Varying a two-helix minibinder against a nucleotidyl transferase domain

The surface this binder covers is a strand bearing tyrosines and an aspartate, flanked by loops and helices rich in acidic side chains. It belongs to a polymerase nucleotidyl transferase domain-containing protein from Nitrobacteraceae.

Target sequence: MDKVVTIAERDAREAARRRSAADAIIAKLKAFAISRGGRFLVFGSAAVDAMSSESDLDVVVDFPSDREGEAVDFVEDLSRIHDLPVDYYLRSLASERFLARIANEAVTLS

Starting binder, 67 residues: LREKIARLKGQIAQAEENLADAIRLYGENLGSESASKILRRIIGRYKRRIAELKRFLAEAEEALRRL

Structure prediction before any mutation:
């Protein structure tokens, strides 16, 4: 029996779902940063509008130490709510090599 | 299809580099309960991500062999 959906069609549907989930998460991250006095940096495929069916959302958490844990918890909650893996990084622990690597593509949410 | 395979290989390489960085940072931050707790969560996530990407890559390589 012939397949109804090709791999390419399945991949395109998932890529669209992931882009939509990322947009929703980004909007909520921006609102959280505004209300709590920190910022997020979005980088990777979401930042350059190139999300695929295998993409996750890449985020640097840049908050004061007394709010950093709360910000990480919020990111993890959004990942569950929107069914999209979010790779988060702590600005407080980021190497200069890492920051240089993402500098040209990063989008600040604040 | 070949574009997808190349993309997956790049994503795996990046994720493996990120995992190595997270493991190094974990070892450097054992004295901080909050940092080490968050870093263990990060390490676990990268391990799961790499496994997922390798499964996607295996599927794509098998599909290419059928052409």

All structures and outcomes here come from a model's predictions, with nothing measured in the lab. Each candidate is built on and compared with the reference, the best design so far. Residues are the binder's unless attributed to the target.

1. Problem: What happens on mutating arginine 45 to valine and glutamate 59 to tryptophan? In the second helix, Arg45 pairs with target Asp87 and hydrogen-bonds to the strand's backbone, while Glu59 pairs with target Arg10. Solution: Predicted binding is much weaker. The model cannot place the binder reliably, perhaps because neither replacement can form a salt bridge.

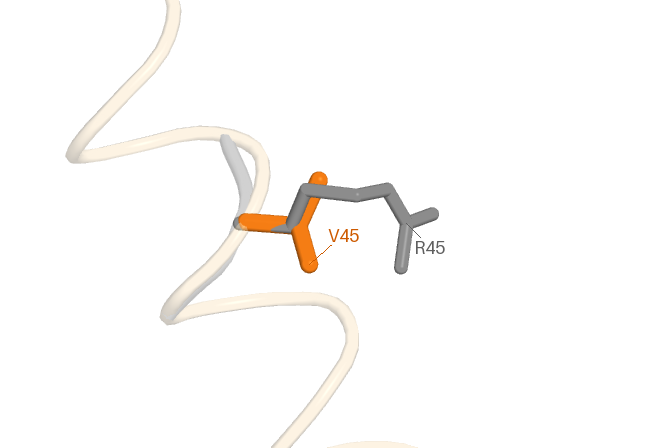
Arginine 45 to valine, with the old binder overlaid on the new pose; close-ups show old side chains in gray, new ones in orange and any target residues in blue. Each close-up shows one of several predicted models, with close polar atoms joined by dashes; the text counts only contacts that most of the models share.

2. Problem: What about glutamine 11 to methionine with arginine 45 to phenylalanine? Gln11, in the first helix, grazes the target's Glu54 loop, and Arg45 holds the strand. Solution: This candidate far outperforms the start in silico and becomes the reference. Met11 rests against target Glu54, Phe45 covers target Pro85, Val86 and Asp87, and Tyr46 gains a hydrogen bond to that aspartate. A flat ring plausibly suits this stretch, though either mutation could be responsible.

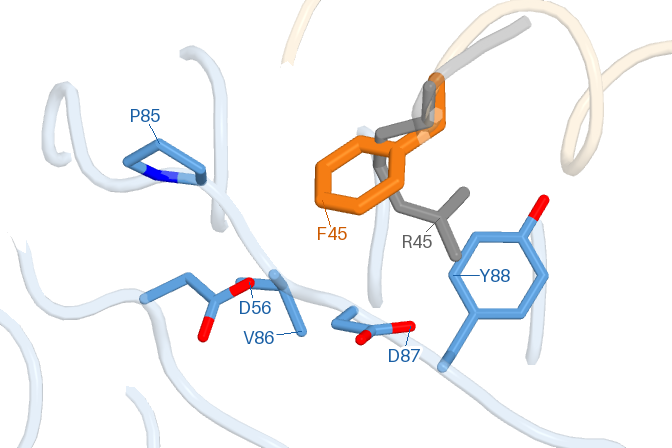
Arginine 45 to phenylalanine, beside target Pro85, Val86, Asp87 and Tyr88.

3. Problem: How does asparagine 29 to isoleucine fare? Asn29 sits in the loop between the helices and only brushes target Leu93. Solution: It comes out far behind in the prediction, with no dependable placement. So faint a contact does not explain this; the turn may need a backbone shape that isoleucine resists.

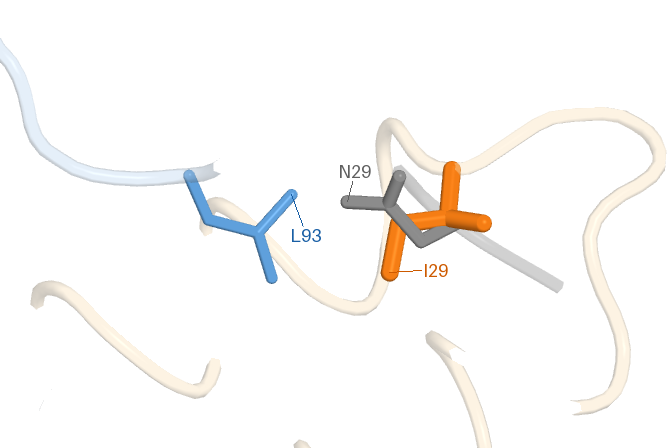
Asparagine 29 to isoleucine, near target Leu93.

4. Problem: What follows from lysine 4 to asparagine plus leucine 39 to isoleucine? Lys4, in the first helix, forms salt bridges with target Asp11 and Glu54, while Leu39, in the second, leans on target Leu93. Solution: The predicted effect is strongly negative. The docking becomes uncertain, which could reflect lost charge, altered branching or both.

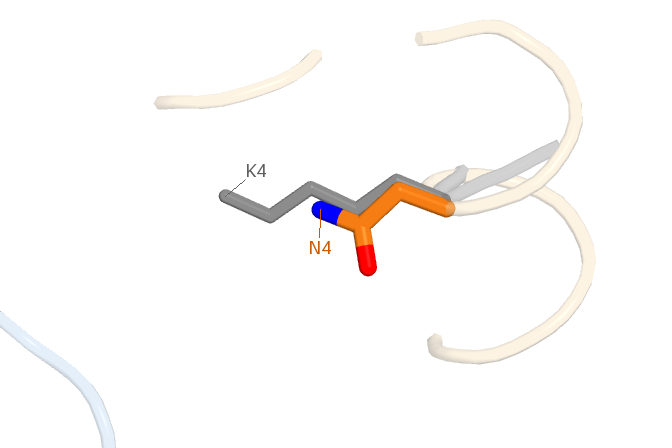
Lysine 4 to asparagine, with the old binder overlaid on the new pose.

5. Problem: What do glycine 44 to alanine and phenylalanine 45 to arginine do together? Gly44 has no lasting target contact, and Phe45 lies over target Pro85 through Asp87. Solution: The candidate is much less likely to bind, by the model. Ala44 makes no steady contact, while Arg45 regains its salt bridge to target Asp87. Losing the ring may outweigh that pairing, but alanine's part cannot be separated.

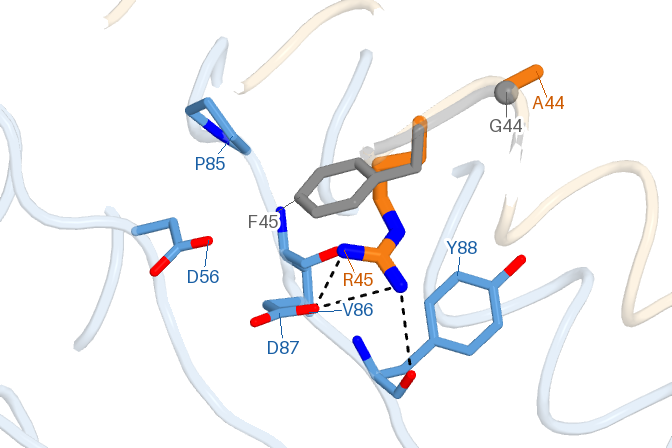
Phenylalanine 45 to arginine and glycine 44 to alanine, with target Pro85 through Tyr88.

6. Problem: What is the effect of arginine 41 to valine alone? Arg41 reaches from the second helix to Asp73 and Glu76 on a target helix. Solution: Predicted binding is far weaker, and the model finds no convincing complex. Short, neutral valine presumably leaves this acidic patch without a partner.

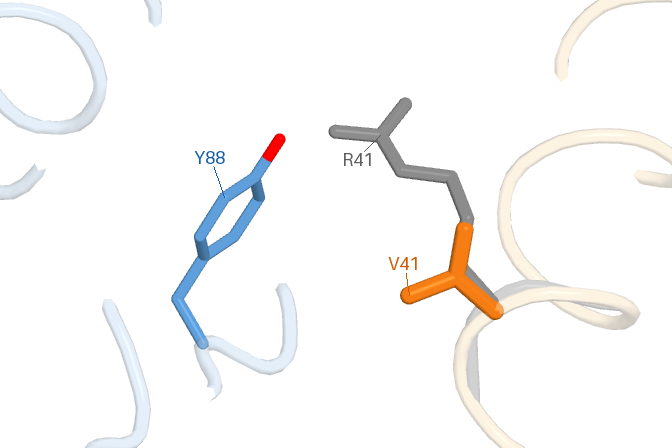
Arginine 41 to valine near target Tyr88, with the old binder overlaid on the new pose.

7. Problem: How about arginine 7 to glutamate? Arg7, in the first helix, lies against target Ser52 and pairs with target Glu54. Solution: It underperforms heavily in silico. The binder's position is left in doubt, probably because attraction to the acidic loop turns into repulsion.

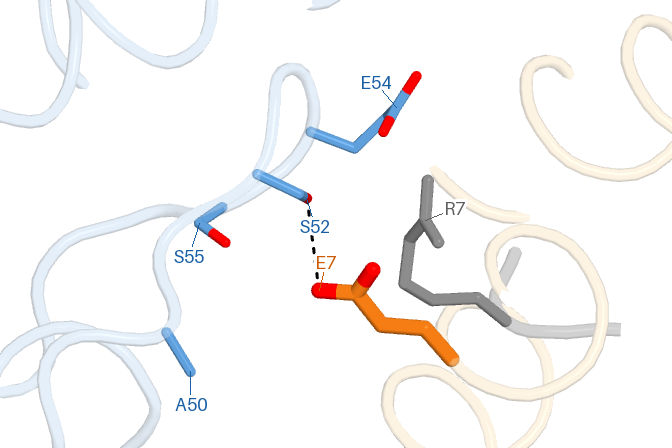
Arginine 7 to glutamate, beside target Ser52, Glu54 and Ser55.

8. Problem: Where do leucine 8 to serine and phenylalanine 45 to histidine lead? Leu8 presses on target Glu54, and Phe45 on the start of the strand. Solution: The pair comes out far behind in the prediction, without a trustworthy arrangement. Both replacements are smaller and more polar, so lost packing is a reasonable guess.

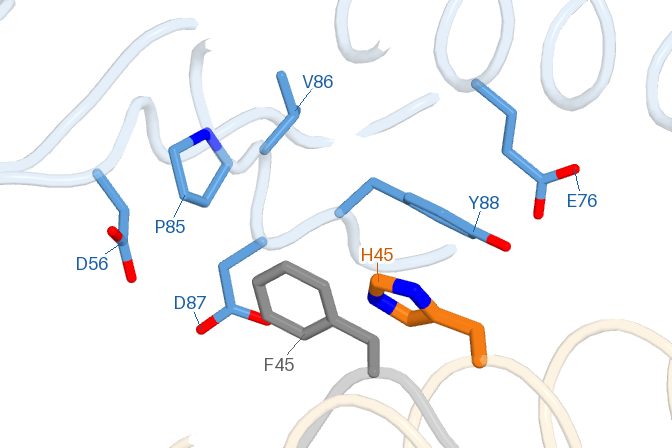
Phenylalanine 45 to histidine, with target Asp56, Glu76 and Pro85 through Tyr88.

9. Problem: What comes of leucine 39 to tyrosine with phenylalanine 45 to glutamate? Leu39 touches target Leu93, and Phe45 covers target Pro85 through Asp87. Solution: The predicted effect is large and negative, and no clear binding mode emerges. Glutamate may repel target Asp87, and tyrosine may crowd the leucine's space.

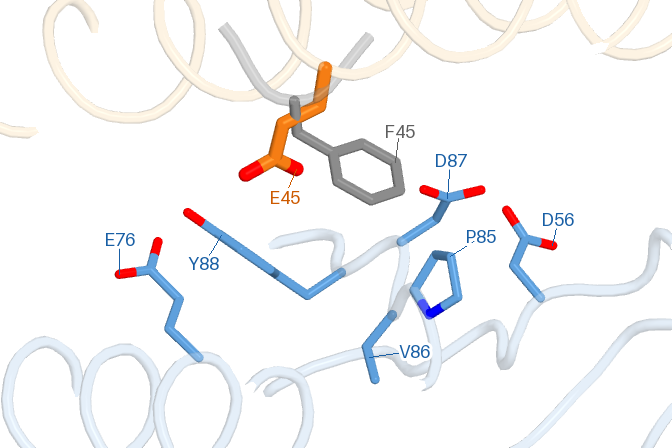
Phenylalanine 45 to glutamate, with target Asp56, Glu76 and Pro85 through Tyr88.

10. Problem: What does alanine 35 to lysine do? Ala35, early in the second helix, makes no consistent contact with the target. Solution: Predicted binding is stronger, and this becomes the reference. Lys35 forms a salt bridge with target Glu68 and lies against target Leu93. Its length likely lets it serve both, with a charged tip for one and a hydrocarbon stem for the other.

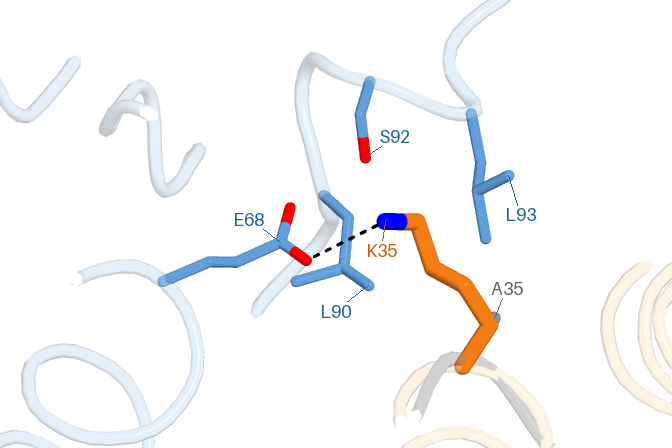
Alanine 35 to lysine, among target Glu68, Leu90, Ser92 and Leu93.

11. Problem: How do methionine 11 to asparagine and arginine 49 to phenylalanine fare? Met11 rests on target Glu54. Arg49 hydrogen-bonds to that residue's backbone and pairs with target Asp56, though it sits near the target's positive Arg18. Solution: By the model, the candidate is far less likely to bind. Its placement is unreliable, suggesting that any relief from repulsion fails to repay the lost contacts.

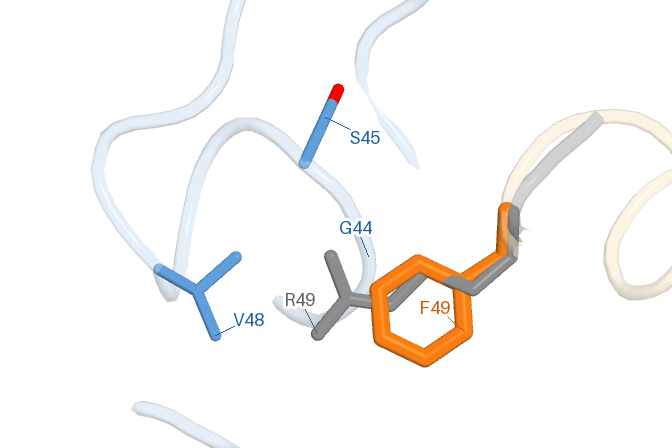
Arginine 49 to phenylalanine near target Gly44, Ser45 and Val48, with the old binder overlaid on the new pose.

12. Problem: What about asparagine 18 to phenylalanine with arginine 41 to tyrosine? Asn18 hydrogen-bonds from the first helix to target Tyr89, and Arg41 bridges target Asp73 and Glu76. Solution: This greatly underperforms in silico, leaving the complex unresolved. As with valine, removing the charge at 41 may be enough, so the role of Phe18 is unclear.

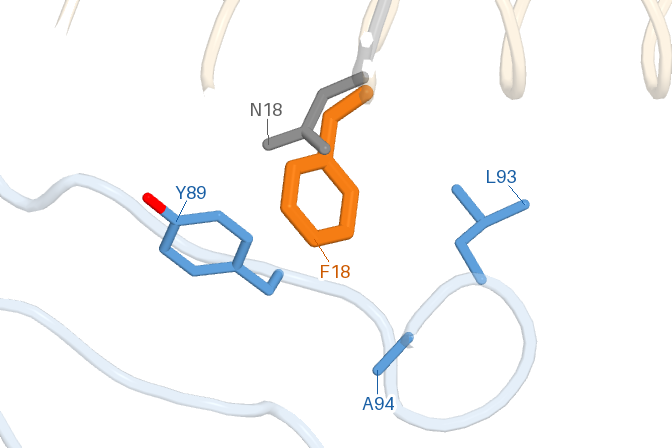
Asparagine 18 to phenylalanine near target Tyr89, Leu93 and Ala94, with the old binder overlaid on the new pose.

13. Problem: What results from methionine 11 to glutamate and arginine 49 to glutamine? Both old residues touch the target loop carrying Glu54 and Asp56. Solution: Predicted binding is much weaker. Glu11 hardly meets target Glu54, and Gln49 offers target Asp56 a hydrogen bond in place of a salt bridge. Arg7 also loses its packing on target Ser52, and Asn18 its bond to target Tyr89. A more negative face probably suits this loop poorly.

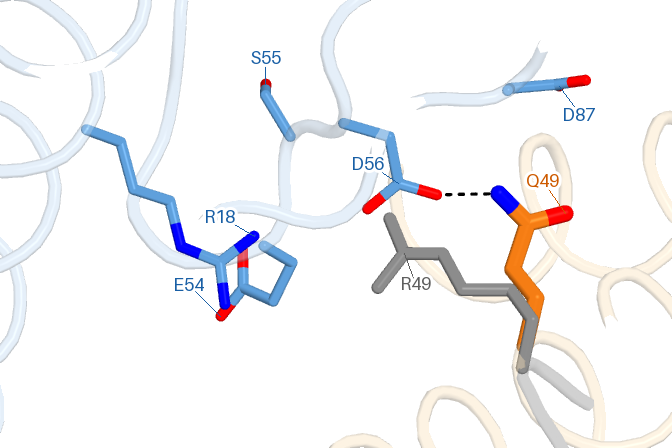
Arginine 49 to glutamine, among target Arg18, Glu54, Asp56 and Asp87.

14. Problem: What happens with lysine 4 to phenylalanine and phenylalanine 45 to tryptophan? Lys4 pairs with target Asp11 and Glu54 near target Arg10, while Phe45 sits on the strand. Solution: The predicted effect is sharply negative, and the model is unsure where the binder goes. Missing salt bridges or an oversized ring could account for it.

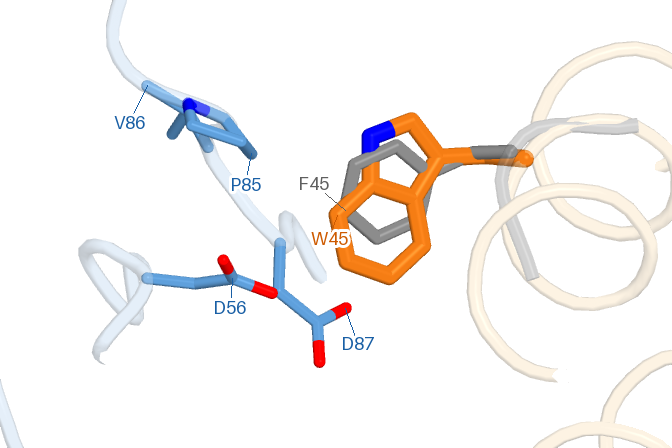
Phenylalanine 45 to tryptophan, beside target Asp56, Pro85, Val86 and Asp87.

15. Problem: How do methionine 11 to lysine and isoleucine 42 to methionine compare with the reference? Met11 contacts target Glu54, and Ile42 sits against target Tyr88. Solution: They come out behind in the prediction. Both new residues keep those partners, but Tyr46 loses its hydrogen bond to target Tyr89, possibly through a small shift along the strand.

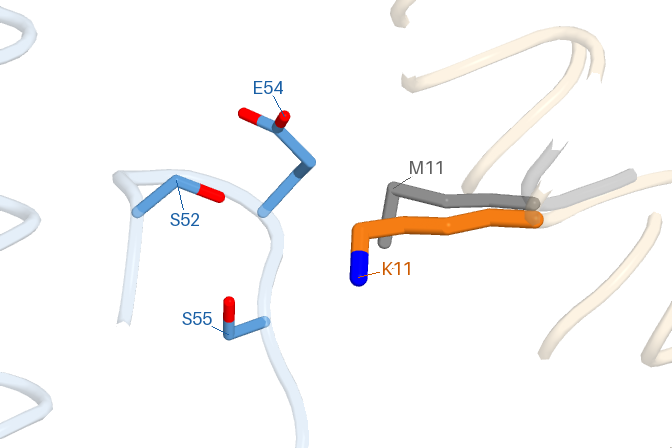
Methionine 11 to lysine, beside target Ser52, Glu54 and Ser55.

16. Problem: What follows from methionine 11 to glutamine with tyrosine 46 to arginine? Met11 lies on target Glu54, and Tyr46 hydrogen-bonds to target Asp87 and Tyr89. Solution: The candidate outperforms the reference in silico and replaces it. Gln11 only skims the loop. Arg46 lies along target Asp87 and Tyr89, pairing with the aspartate and hydrogen-bonding to the backbone of target Tyr88. These contacts may explain the gain, although neither mutation is tested alone.

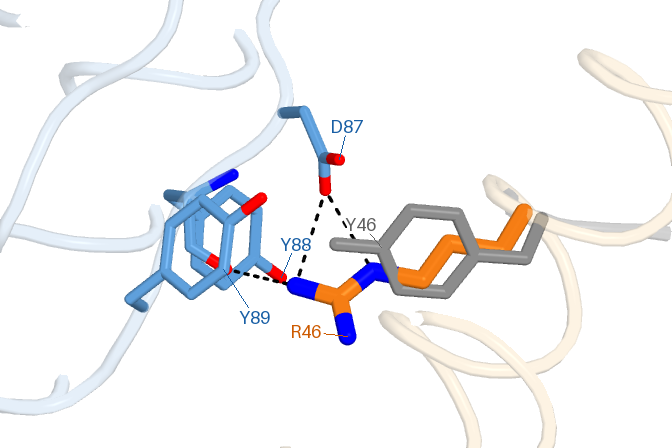
Tyrosine 46 to arginine, with target Asp87, Tyr88 and Tyr89.

17. Problem: What does phenylalanine 56 to glutamine change? Phe56, late in the second helix, leans on target Glu54. Solution: Predicted binding is about the same, and the reference stays. Gln56 scarcely reaches that glutamate and Lys4 loses its salt bridge to it, suggesting that these particular contacts add little.

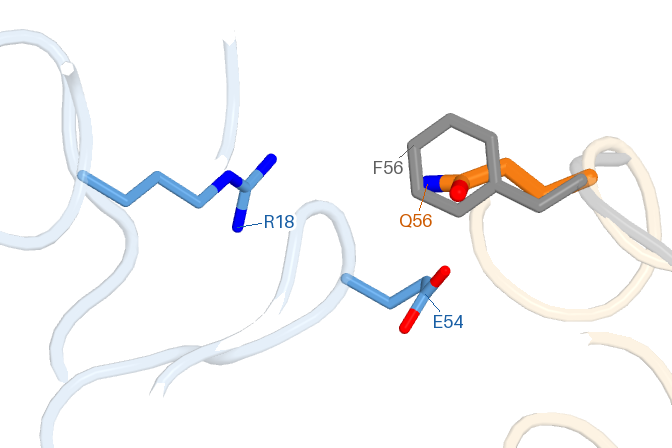
Phenylalanine 56 to glutamine, near target Arg18 and Glu54.

The best design overall is candidate 16: LREKIARLKGQIAQAEENLADAIRLYGENLGSESKSKILRRIIGFRKRRIAELKRFLAEAEEALRRL

It differs from the start by alanine 35 to lysine, arginine 45 to phenylalanine and tyrosine 46 to arginine, with position 11 back at glutamine. Its predicted binding is far stronger than the start's, and its interface is modelled with confidence.

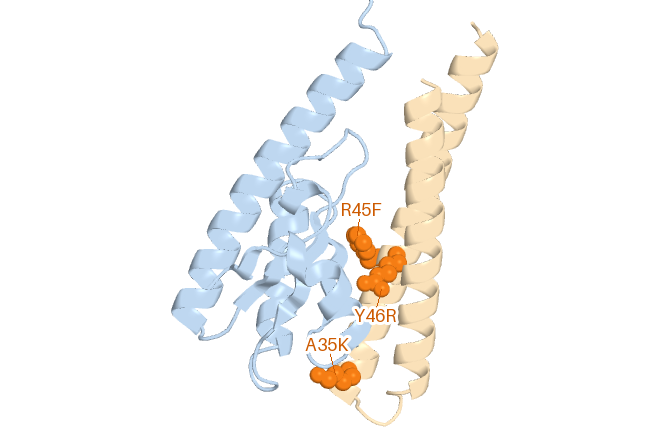
The final complex, with the target in pale blue, the binder in pale orange and side chains that differ from the start as orange spheres.

The predictions favor long, positive side chains facing the target's acids: Lys35 at target Glu68, Arg41 at target Asp73 and Glu76, and Arg7 at target Glu54. Single mutations support these, while Lys4, Arg46 and Arg49 fit the pattern on the evidence of paired mutations. The favored design also has nonpolar packing, with Phe45 over target Pro85 through Asp87, Ile42 on target Tyr88, Leu39 on target Leu93, and Ile38 on target Val72 and Leu90.

Position 56 accepts phenylalanine or glutamine, and position 11 appears to need no close contact. The predictions argue against acidic residues facing the target's Glu54 loop, neutral replacements for Arg41, and isoleucine in the turn at 29. Every candidate that gives up Phe45 also falls far behind, though each carries a second mutation.